User: A tryptophan on one helix of this UvrD-helicase domain-containing protein from Pseudomonadota meets the helix of a 71-residue minibinder.

The target is: MTGQNKIVIAAAGSGKTTYLVENALKIKNERVLITTYTESNEAEIRQRFFDLAGRVPANVVIMTWFSLLITHGVKPFQGGLFDFPVKGMLLVQEQSGIRFRNNKGIAVQWPEEEIQKHFFDPTGRVFSDKLAKLVIRCNDKSGGAVIDRLRVANTSHPRIWSR

The starting binder is: MERIELFFLLIFTKDGRIRMQGVLSYDDDDDDSDVEIEVEEVEFTLEEALLIVNNLISRVLRRIRKRRRRR

A model of the two together, with the target as the first chain:
């Protein structure tokens, strides 16, 4: 791996998980974050590292997308943007935050100023398609503190890496 | 059968930039399962990487919904 960026969409069980773990094992001098959707995916990745290398290397952190962004991106900084509790994430399969559809059938979203309606379902779960944007909004409101927190995991005694 | 599996490798370079590799996997009975999405930039800011990952996840979820509704 010479630094090229690649994203592959493949059938489950196609051996691509092993390929990514092998690629991660080749990286010795850089920190690697592996992010997944579910805890069972996370457990599968950990098992693959144990199968191939006997441990998860110290430069590798494995974390679900939800845990990464909610726990380390939103919750510590949300007070600058909104004050209701984040109940989790809702996986959405279509555009979220729709207020109405116009007479041409085009979705009109709630404005971003309507934080609860734009980013969350009625029960307080953040829409999966808007989670990264919410993190960025929290980062903007905190003067860059969210990105600094996530980046510090990469270079010093970061809270993310201390797990 | 899993609805979706997502595995992204975010490699933090010394300059604080990101290289990415990833696999999005769903329904191993699908005949369209081998779709490659190229990420054109060599290195990203962390903010850019977060948006790219989130957008790819959302596109895959919309594709899965579309396939469930095939006629």
């Amino acid at each position: 791996m010479t630094g090229q960026n690649k994203i592959v969409i493949a059938a489950a069980g196609s051996g691509k998980t092993t390929y990514l773990v092998e690629n991660a094992l080749k990286i010795k001098n850089e920190r690697v974050l592996i992010t997944t959707y579910t805890e069972s995916n996370e457990a599968e990745i950990r098992q693959r590292f144990f199968d191939l290398a006997g441990r998860v290397p110290a430069n590798v952190v494995i974390m679900t997308w939800f845990s990464l962004l909610i726990t380390h991106g939103v919750k510590p900084f949300q007070g600058g943007l909104f004050d209701f509790p984040v109940k989790g994430m809702l996986l959405v399969q279509e555009q979220s935050g729709i207020r109405f559809r116009n007479n041409k059938g085009i979705a009109v979203q709630w404005p971003e100023e309507e934080i609860q309606k734009h980013f969350f379902d009625p029960t307080g779960r953040v829409f999966s398609d808007k989670l990264a944007k919410l993190v960025i909004r929290c980062n903007d409101k905190s003067g860059g503190a969210v990105i600094d927190r996530l980046r510090v995991a990469n270079t010093s005694h970061p809270r993310i890496w201390s797990r | 059968m899993e609805r979706i599996e997502l595995f992204f490798l975010l490699i933090f370079t010394k300059d604080g930039r990101i290289r990415m590799q990833g696999v999005l996997s769903y329904d191993d009975d699908d005949d369209d399962s081998d779709v490659e999405i190229e990420v054109e930039e060599v290195e990203f800011t962390l903010e850019e990487a977060l948006l790219i990952v989130n957008n790819l996840i959302s596109r895959v979820l919309r594709r899965i919904r579309k396939r469930r509704r095939r006629r």

How do they fit together?

Advisor: The binder's helix lies against that tryptophan, the target's Trp65, while its two strands pair with target strands around Ile7 and Leu33. All structures and outcomes here are computed, so real binding may differ. Mutations are always in the binder, and the residues they touch are the target's.

User: The binder's Ser25 hydrogen-bonds to Ala10's backbone, and Glu47 rests on Ile136 and Ile147, near Asp140. Is binding impaired by S25V+E47F?

Advisor: Yes, severely, in the prediction. Phe47 adds Asn139 and removes a like-charge pairing, but Val25 cannot make serine's hydrogen bond. Either mutation could be responsible.

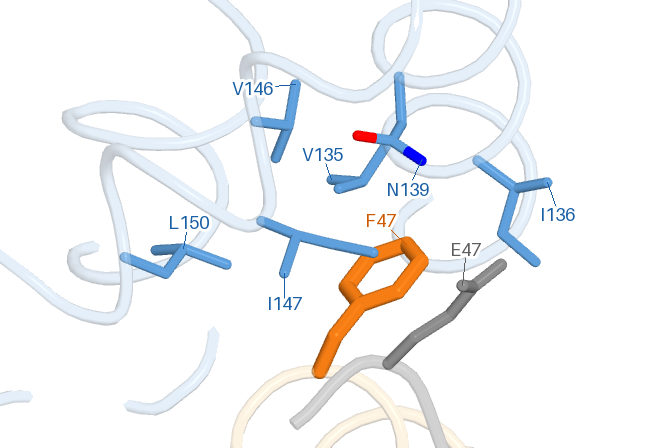
E47F near target Ile136, Asn139 and Ile147, with the old side chain gray, the new one orange and target residues blue. Only one of the repeated predictions is pictured each time, with dashes for its possible hydrogen bonds; the discussion ignores those that don't recur across predictions.

User: In the binder's loop, Glu36 grazes Ile7; on its helix, Ile64 grazes Gln93. Would E36F+I64L be a step backward?

Advisor: No, the model suggests standing still. Phe36 reaches Ile9 as the binder's Tyr26 and Ile37 leave it, perhaps an even trade. Leu64 makes no lasting contact.

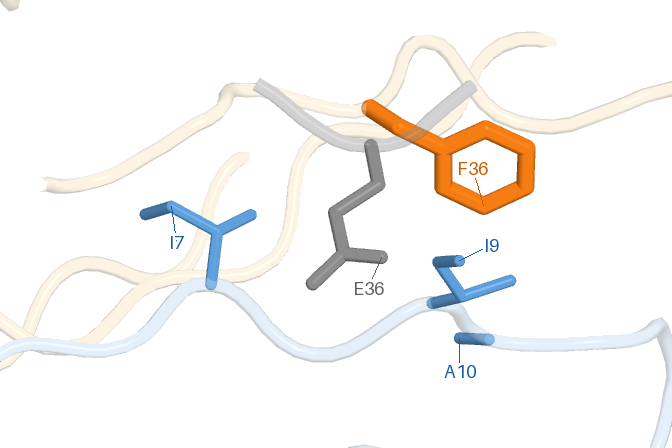
E36F beside target Ile7, Ile9 and Ala10.

User: Ser25 also touches Ala12, while Ile37 pairs with Ile7's backbone and touches Ile9. Is binding preserved, improved or reduced following S25F+I37L?

Advisor: Predicted binding is reduced. Leu37 keeps its pairing, and Phe25 lies against Ala10 and Lys16. The serine hydrogen bond is gone again, a plausible cost.

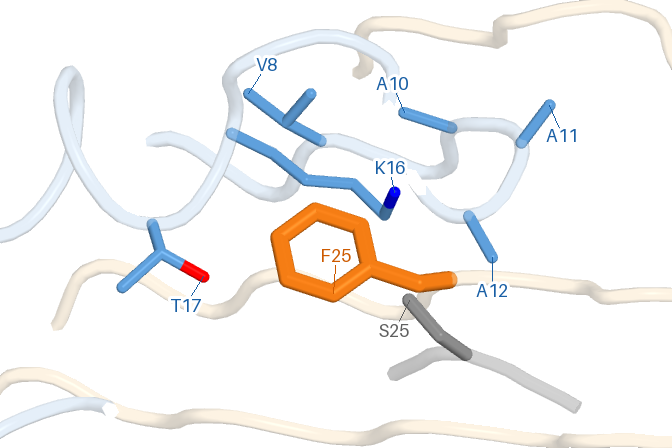
S25F among target Ala10, Ala12 and Lys16.

User: The binder's Leu9 nestles among Asn23, Ala24, Val32 and Ile34, and Gln21 hydrogen-bonds to Asn23. Would L9G+Q21H make the binder better?

Advisor: Probably not; it looks worse. His21 turns to Gln4 and Lys6, while Gly9 hardly reaches the target. Glycine likely leaves a hydrophobic hollow empty and loosens the strand.

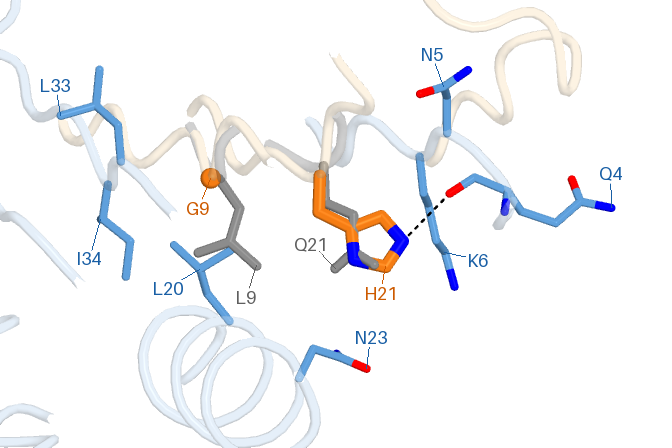
L9G and Q21H with target Gln4, Lys6, Asn23 and Ile34.

User: Glu5 touches Ala12, Thr13 brushes Glu30 and Asn154, and Ser33 has no regular partner. Does E5N+T13D+S33L impair binding?

Advisor: Yes, it is expected to. Asn5 hydrogen-bonds to Asn41 and Leu33 pairs with Ala11's backbone, but Asp13 puts a negative charge near Glu30. Repulsion may contribute, though it isn't isolated.

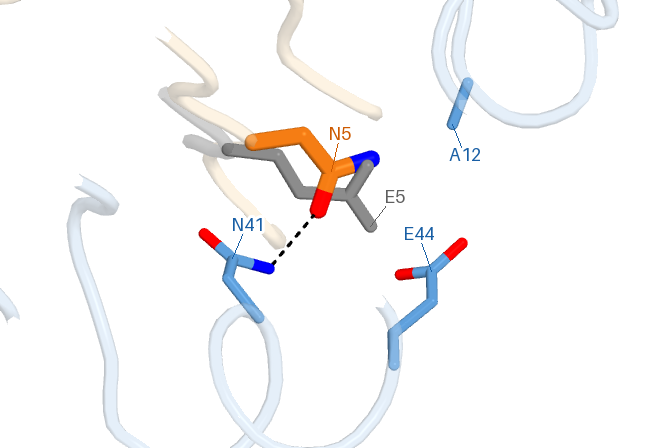
E5N near target Ala12, Asn41 and Glu44.

User: Would E5L+E47F+R68H be a step backward? Glu5 meets Ala12, Glu47 meets Ile136 and Ile147, and Arg68 is essentially free.

Advisor: Yes, predicted binding worsens sharply. The model cannot place this binder reliably, so there are no contacts to interpret. E47F recurs in a large decline, making it suspect.

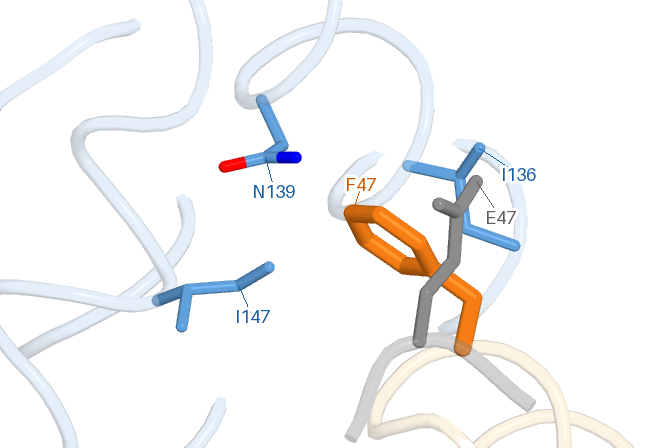
E47F with target Ile136, Asn139 and Ile147.

User: Val42, in the binder's loop, makes a backbone hydrogen bond to Asn5, and its helical Arg65 lies against Gln93 and Glu94. Where does V42G+R65K leave binding?

Advisor: Improved, by prediction, so this becomes the current lead. Lys65 adds a salt bridge with Glu94, Gly42 keeps its bond, and the binder's Leu6 gains a backbone bond to Asn41. The charge pair or a more flexible loop could explain it.

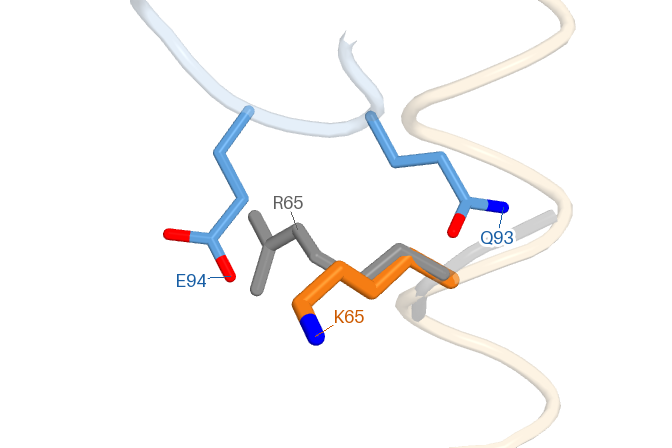
R65K beside target Gln93 and Glu94.

User: In that lead, Phe7 contacts Thr17, Thr36, Asn41 and Ile45, Val39 contacts Asn5, and Arg62 skims Gln93 and Glu94. Would F7L+V39I+R62F make it better?

Advisor: Probably not; it looks unchanged. Leu7 sits against Thr17, Leu20 and Ile45, Ile39 adds Ile7, and Phe62 spreads over Val92 to Gln95 and Asp129. Extra contact at this polar edge may be worth little.

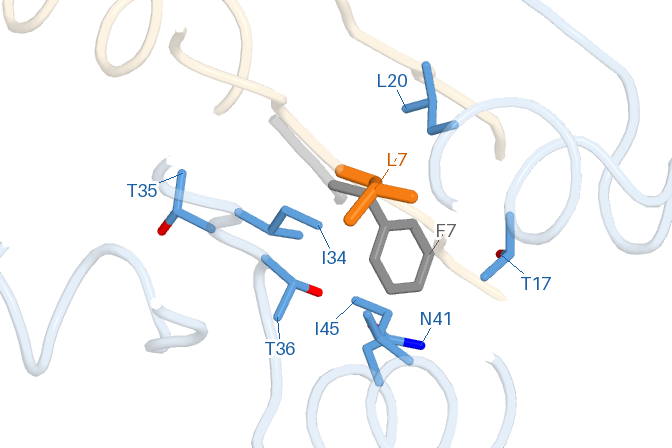
F7L among target Thr17, Leu20 and Ile45.

User: The binder's Leu24 pairs with the backbones of Val8 and Ala10, and Leu50 presses on Trp65 and Leu69. Is binding impaired by L24Q+L50I?

Advisor: Yes, the model has it weakening. Ile50 keeps both partners and adds Ala132, but Gln24 loses the backbone bonds. Frayed strand pairing is a likely cause, though isoleucine also suits helices less well.

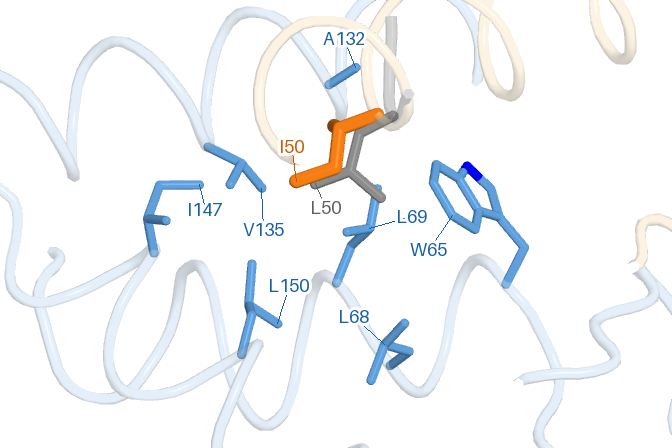
L50I with target Trp65, Leu69 and Ala132.

User: Would S25T+L50D be a step backward, given Ser25's bond to Ala10 and Leu50's place on Trp65 and Leu69?

Advisor: Yes, a long one in the prediction, with no dependable docked arrangement. Aspartate would bury a charge against hydrophobic side chains, which is probably costly, although threonine may contribute.

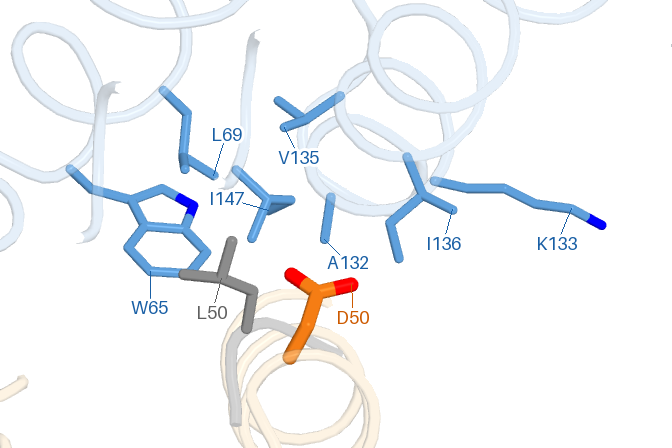
L50D laid onto the earlier design's pose, near target Trp65, Leu69 and Ala132.

User: Leu10 pairs with and leans on Leu33, Gln21 bonds to Asn23, and Glu40's backbone bonds to Asn5. Is binding preserved, improved or reduced following L10T+Q21E+E40K?

Advisor: Greatly reduced, as modelled. All three keep their hydrogen bonds, so the contacts don't explain so large a drop. Threonine offering Leu33 less hydrophobic surface is one possibility.

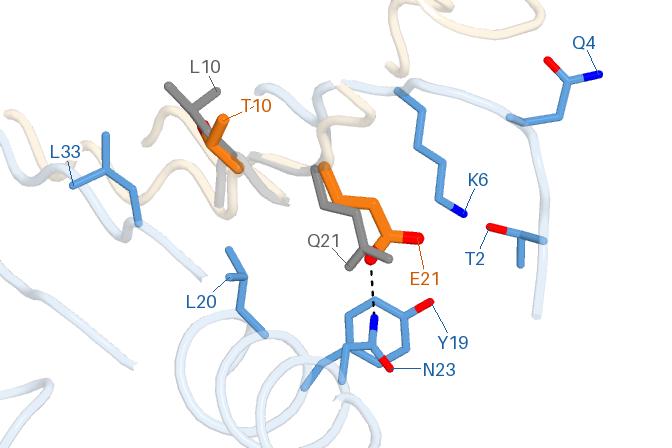
L10T and Q21E with target Asn23 and Leu33.

User: In the current lead's loop, Val35 only grazes Val8 and Ile9, Ile37 grazes Lys6 and Ile7, and Val39 touches Asn5. Would V35E+I37V+V39I make the binder better?

Advisor: Probably, yes, and it becomes the current lead. Glu35 and Val37 pair with the backbones of Ile9 and Ile7, and Val37 and Ile39 both cover Ile7. The loop seems to settle along the target strand, though no single mutation can take the credit.

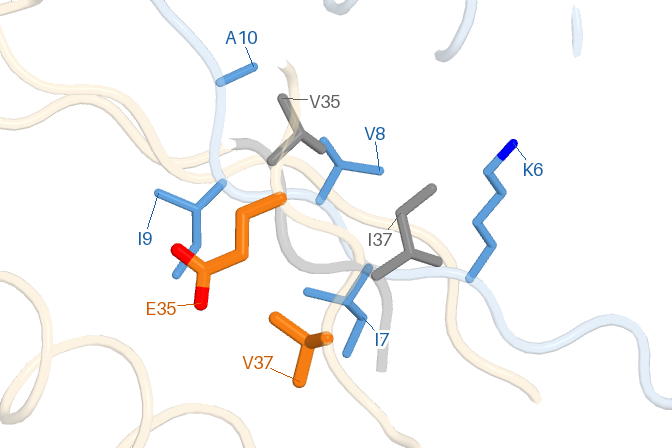
V35E and I37V along target Ile7, Val8 and Ile9.

User: The binder's Met20 makes backbone bonds to Asn5 and Lys6, and Asp31 brushes Ala11. Is binding impaired by M20F+D31N?

Advisor: Yes, the prediction is weaker. Phe20 keeps both bonds and adds Ile7, while Asn31 drifts free. These contacts offer no clear reason.

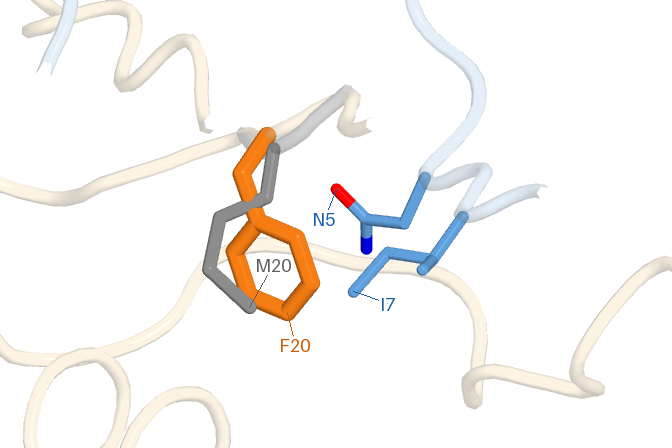
M20F near target Asn5 and Ile7.

User: Thr13 skims Glu30, Leu24 pairs with Val8 and Ala10, and Leu50 meets Trp65 and Leu69. Would T13L+L24K+L50I be a step backward?

Advisor: Yes, modelled binding worsens greatly. Leu13 rests on Glu30 and Ile50 adds Ala132, but Lys24 loses its backbone pairing, as does the binder's Met20 with Lys6. This echoes L24Q, although both variants also carry L50I.

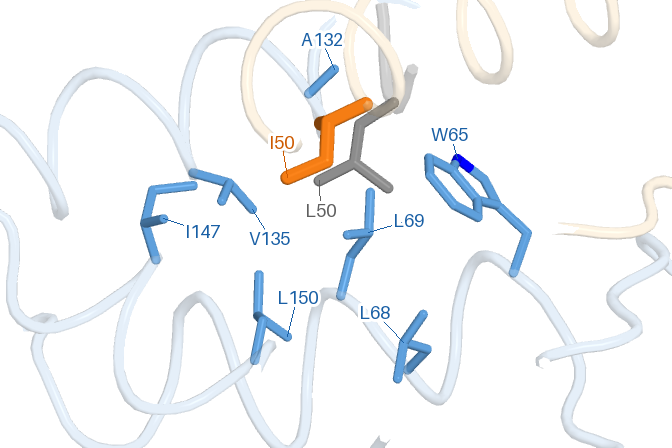
L50I among target Trp65, Leu69 and Ala132.

User: The binder's Arg19 forms a salt bridge with Glu30, and Asp29 has no stable contact. What happens to binding with R19Q+D29N?

Advisor: It is predicted to be preserved. Gln19 gives up the bridge and just brushes Gly3 and Asn5, while Asn29 brushes Ala10 and Ala11. That charge pair appears dispensable.

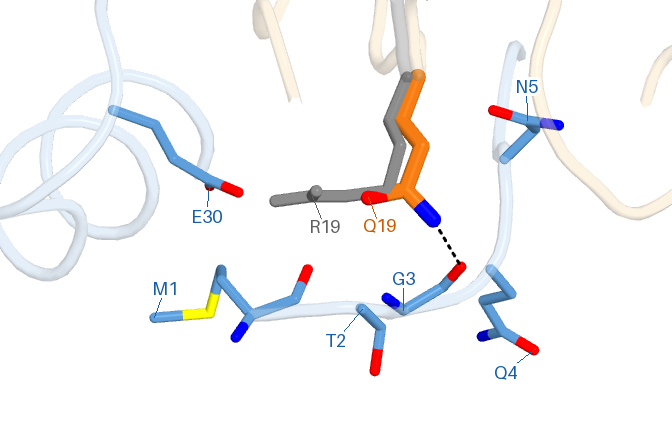
R19Q near target Gly3, Asn5 and Glu30.

User: Val23 sits against Lys16 and Leu20, and Arg62 grazes Gln93. Would V23I+R62F make the binder better?

Advisor: Probably not; it looks about level. Ile23 keeps the same partners, as befits a similar side chain, and Phe62 again covers Val92 to Gln95 without evident benefit.

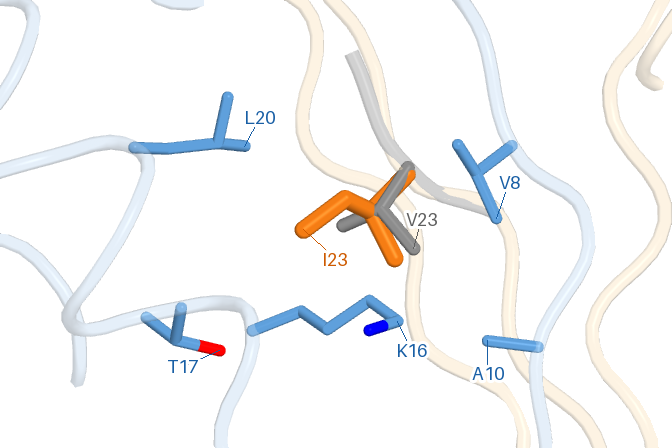
V23I with target Lys16 and Leu20.

User: On the binder's helix, Leu51 touches Ala132 and Ile136, and Leu56 touches Ile7. Does L51K+L56F impair binding?

Advisor: Yes, according to the model. Phe56 stays on Ile7, but Lys51 loses its hold. A charged side chain probably suits that hydrophobic patch poorly, though phenylalanine's bulk could also matter.

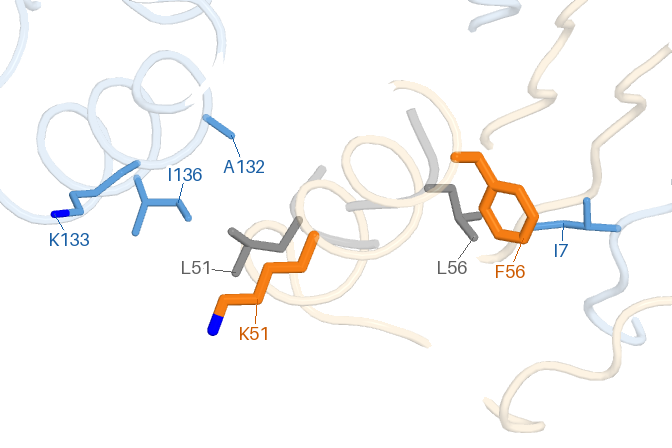
L51K and L56F with target Ile7, Ala132 and Ile136.

User: Phe7 contacts Thr17, Thr36, Asn41 and Ile45, Phe44 grazes Asn5, and Arg62 grazes Gln93. Would F7L+F44Y+R62F be a step backward?

Advisor: No, predicted binding holds steady. Leu7 meets Thr17, Leu20, Ile34 and Ile45, Tyr44 stays marginal, and Phe62 covers Val92 to Gln95. The pocket seems to accept either hydrophobic residue at position 7.

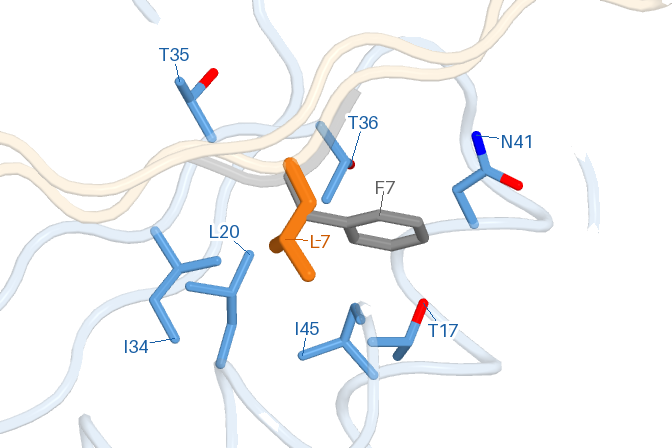
F7L near target Thr17, Leu20, Ile34 and Ile45.

User: Which design comes out best?

Advisor: The one carrying V35E+I37V+V39I+V42G+R65K, with a confidently modelled interface and far better predicted binding than the start.

Its sequence is: MERIELFFLLIFTKDGRIRMQGVLSYDDDDDDSDEEVEIEEGEFTLEEALLIVNNLISRVLRRIKKRRRRR

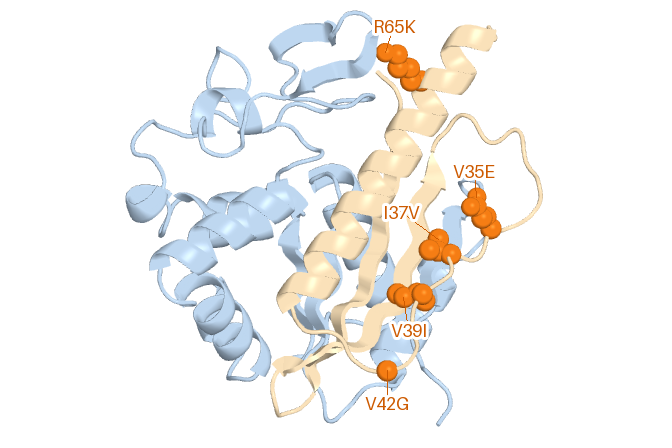
The final complex, with the target pale blue, the binder pale orange and side chains that differ from the start as orange spheres.

User: What does this target want from a binder?

Advisor: The predictions favor backbone pairing supported by hydrophobic side chains. Binder positions 8, 10 and 12 pair with the target's Arg31 to Thr35, while 20, 22, 24, 35 and 37 pair with its Lys6 to Ala10. Good choices are phenylalanine or leucine at 7, leucine at 9, 10 and 24, and valine or isoleucine at 23. The preferred loop combines Glu35, Val37, Ile39 and Gly42.

On the binder's helix, they favor Leu50 against the target's Trp65 and Leu69, Leu51 against its Ala132 and Ile136, and Lys65 opposite its Glu94. Asn54, never varied, also meets Trp65.

Although the mutations always come in combination, the predictions argue against polar residues at 10, 24, 50 and 51, glycine at 9, phenylalanine at 47 and replacing Ser25. Extra contacts alone, like those of Phe62, bring no predicted gain.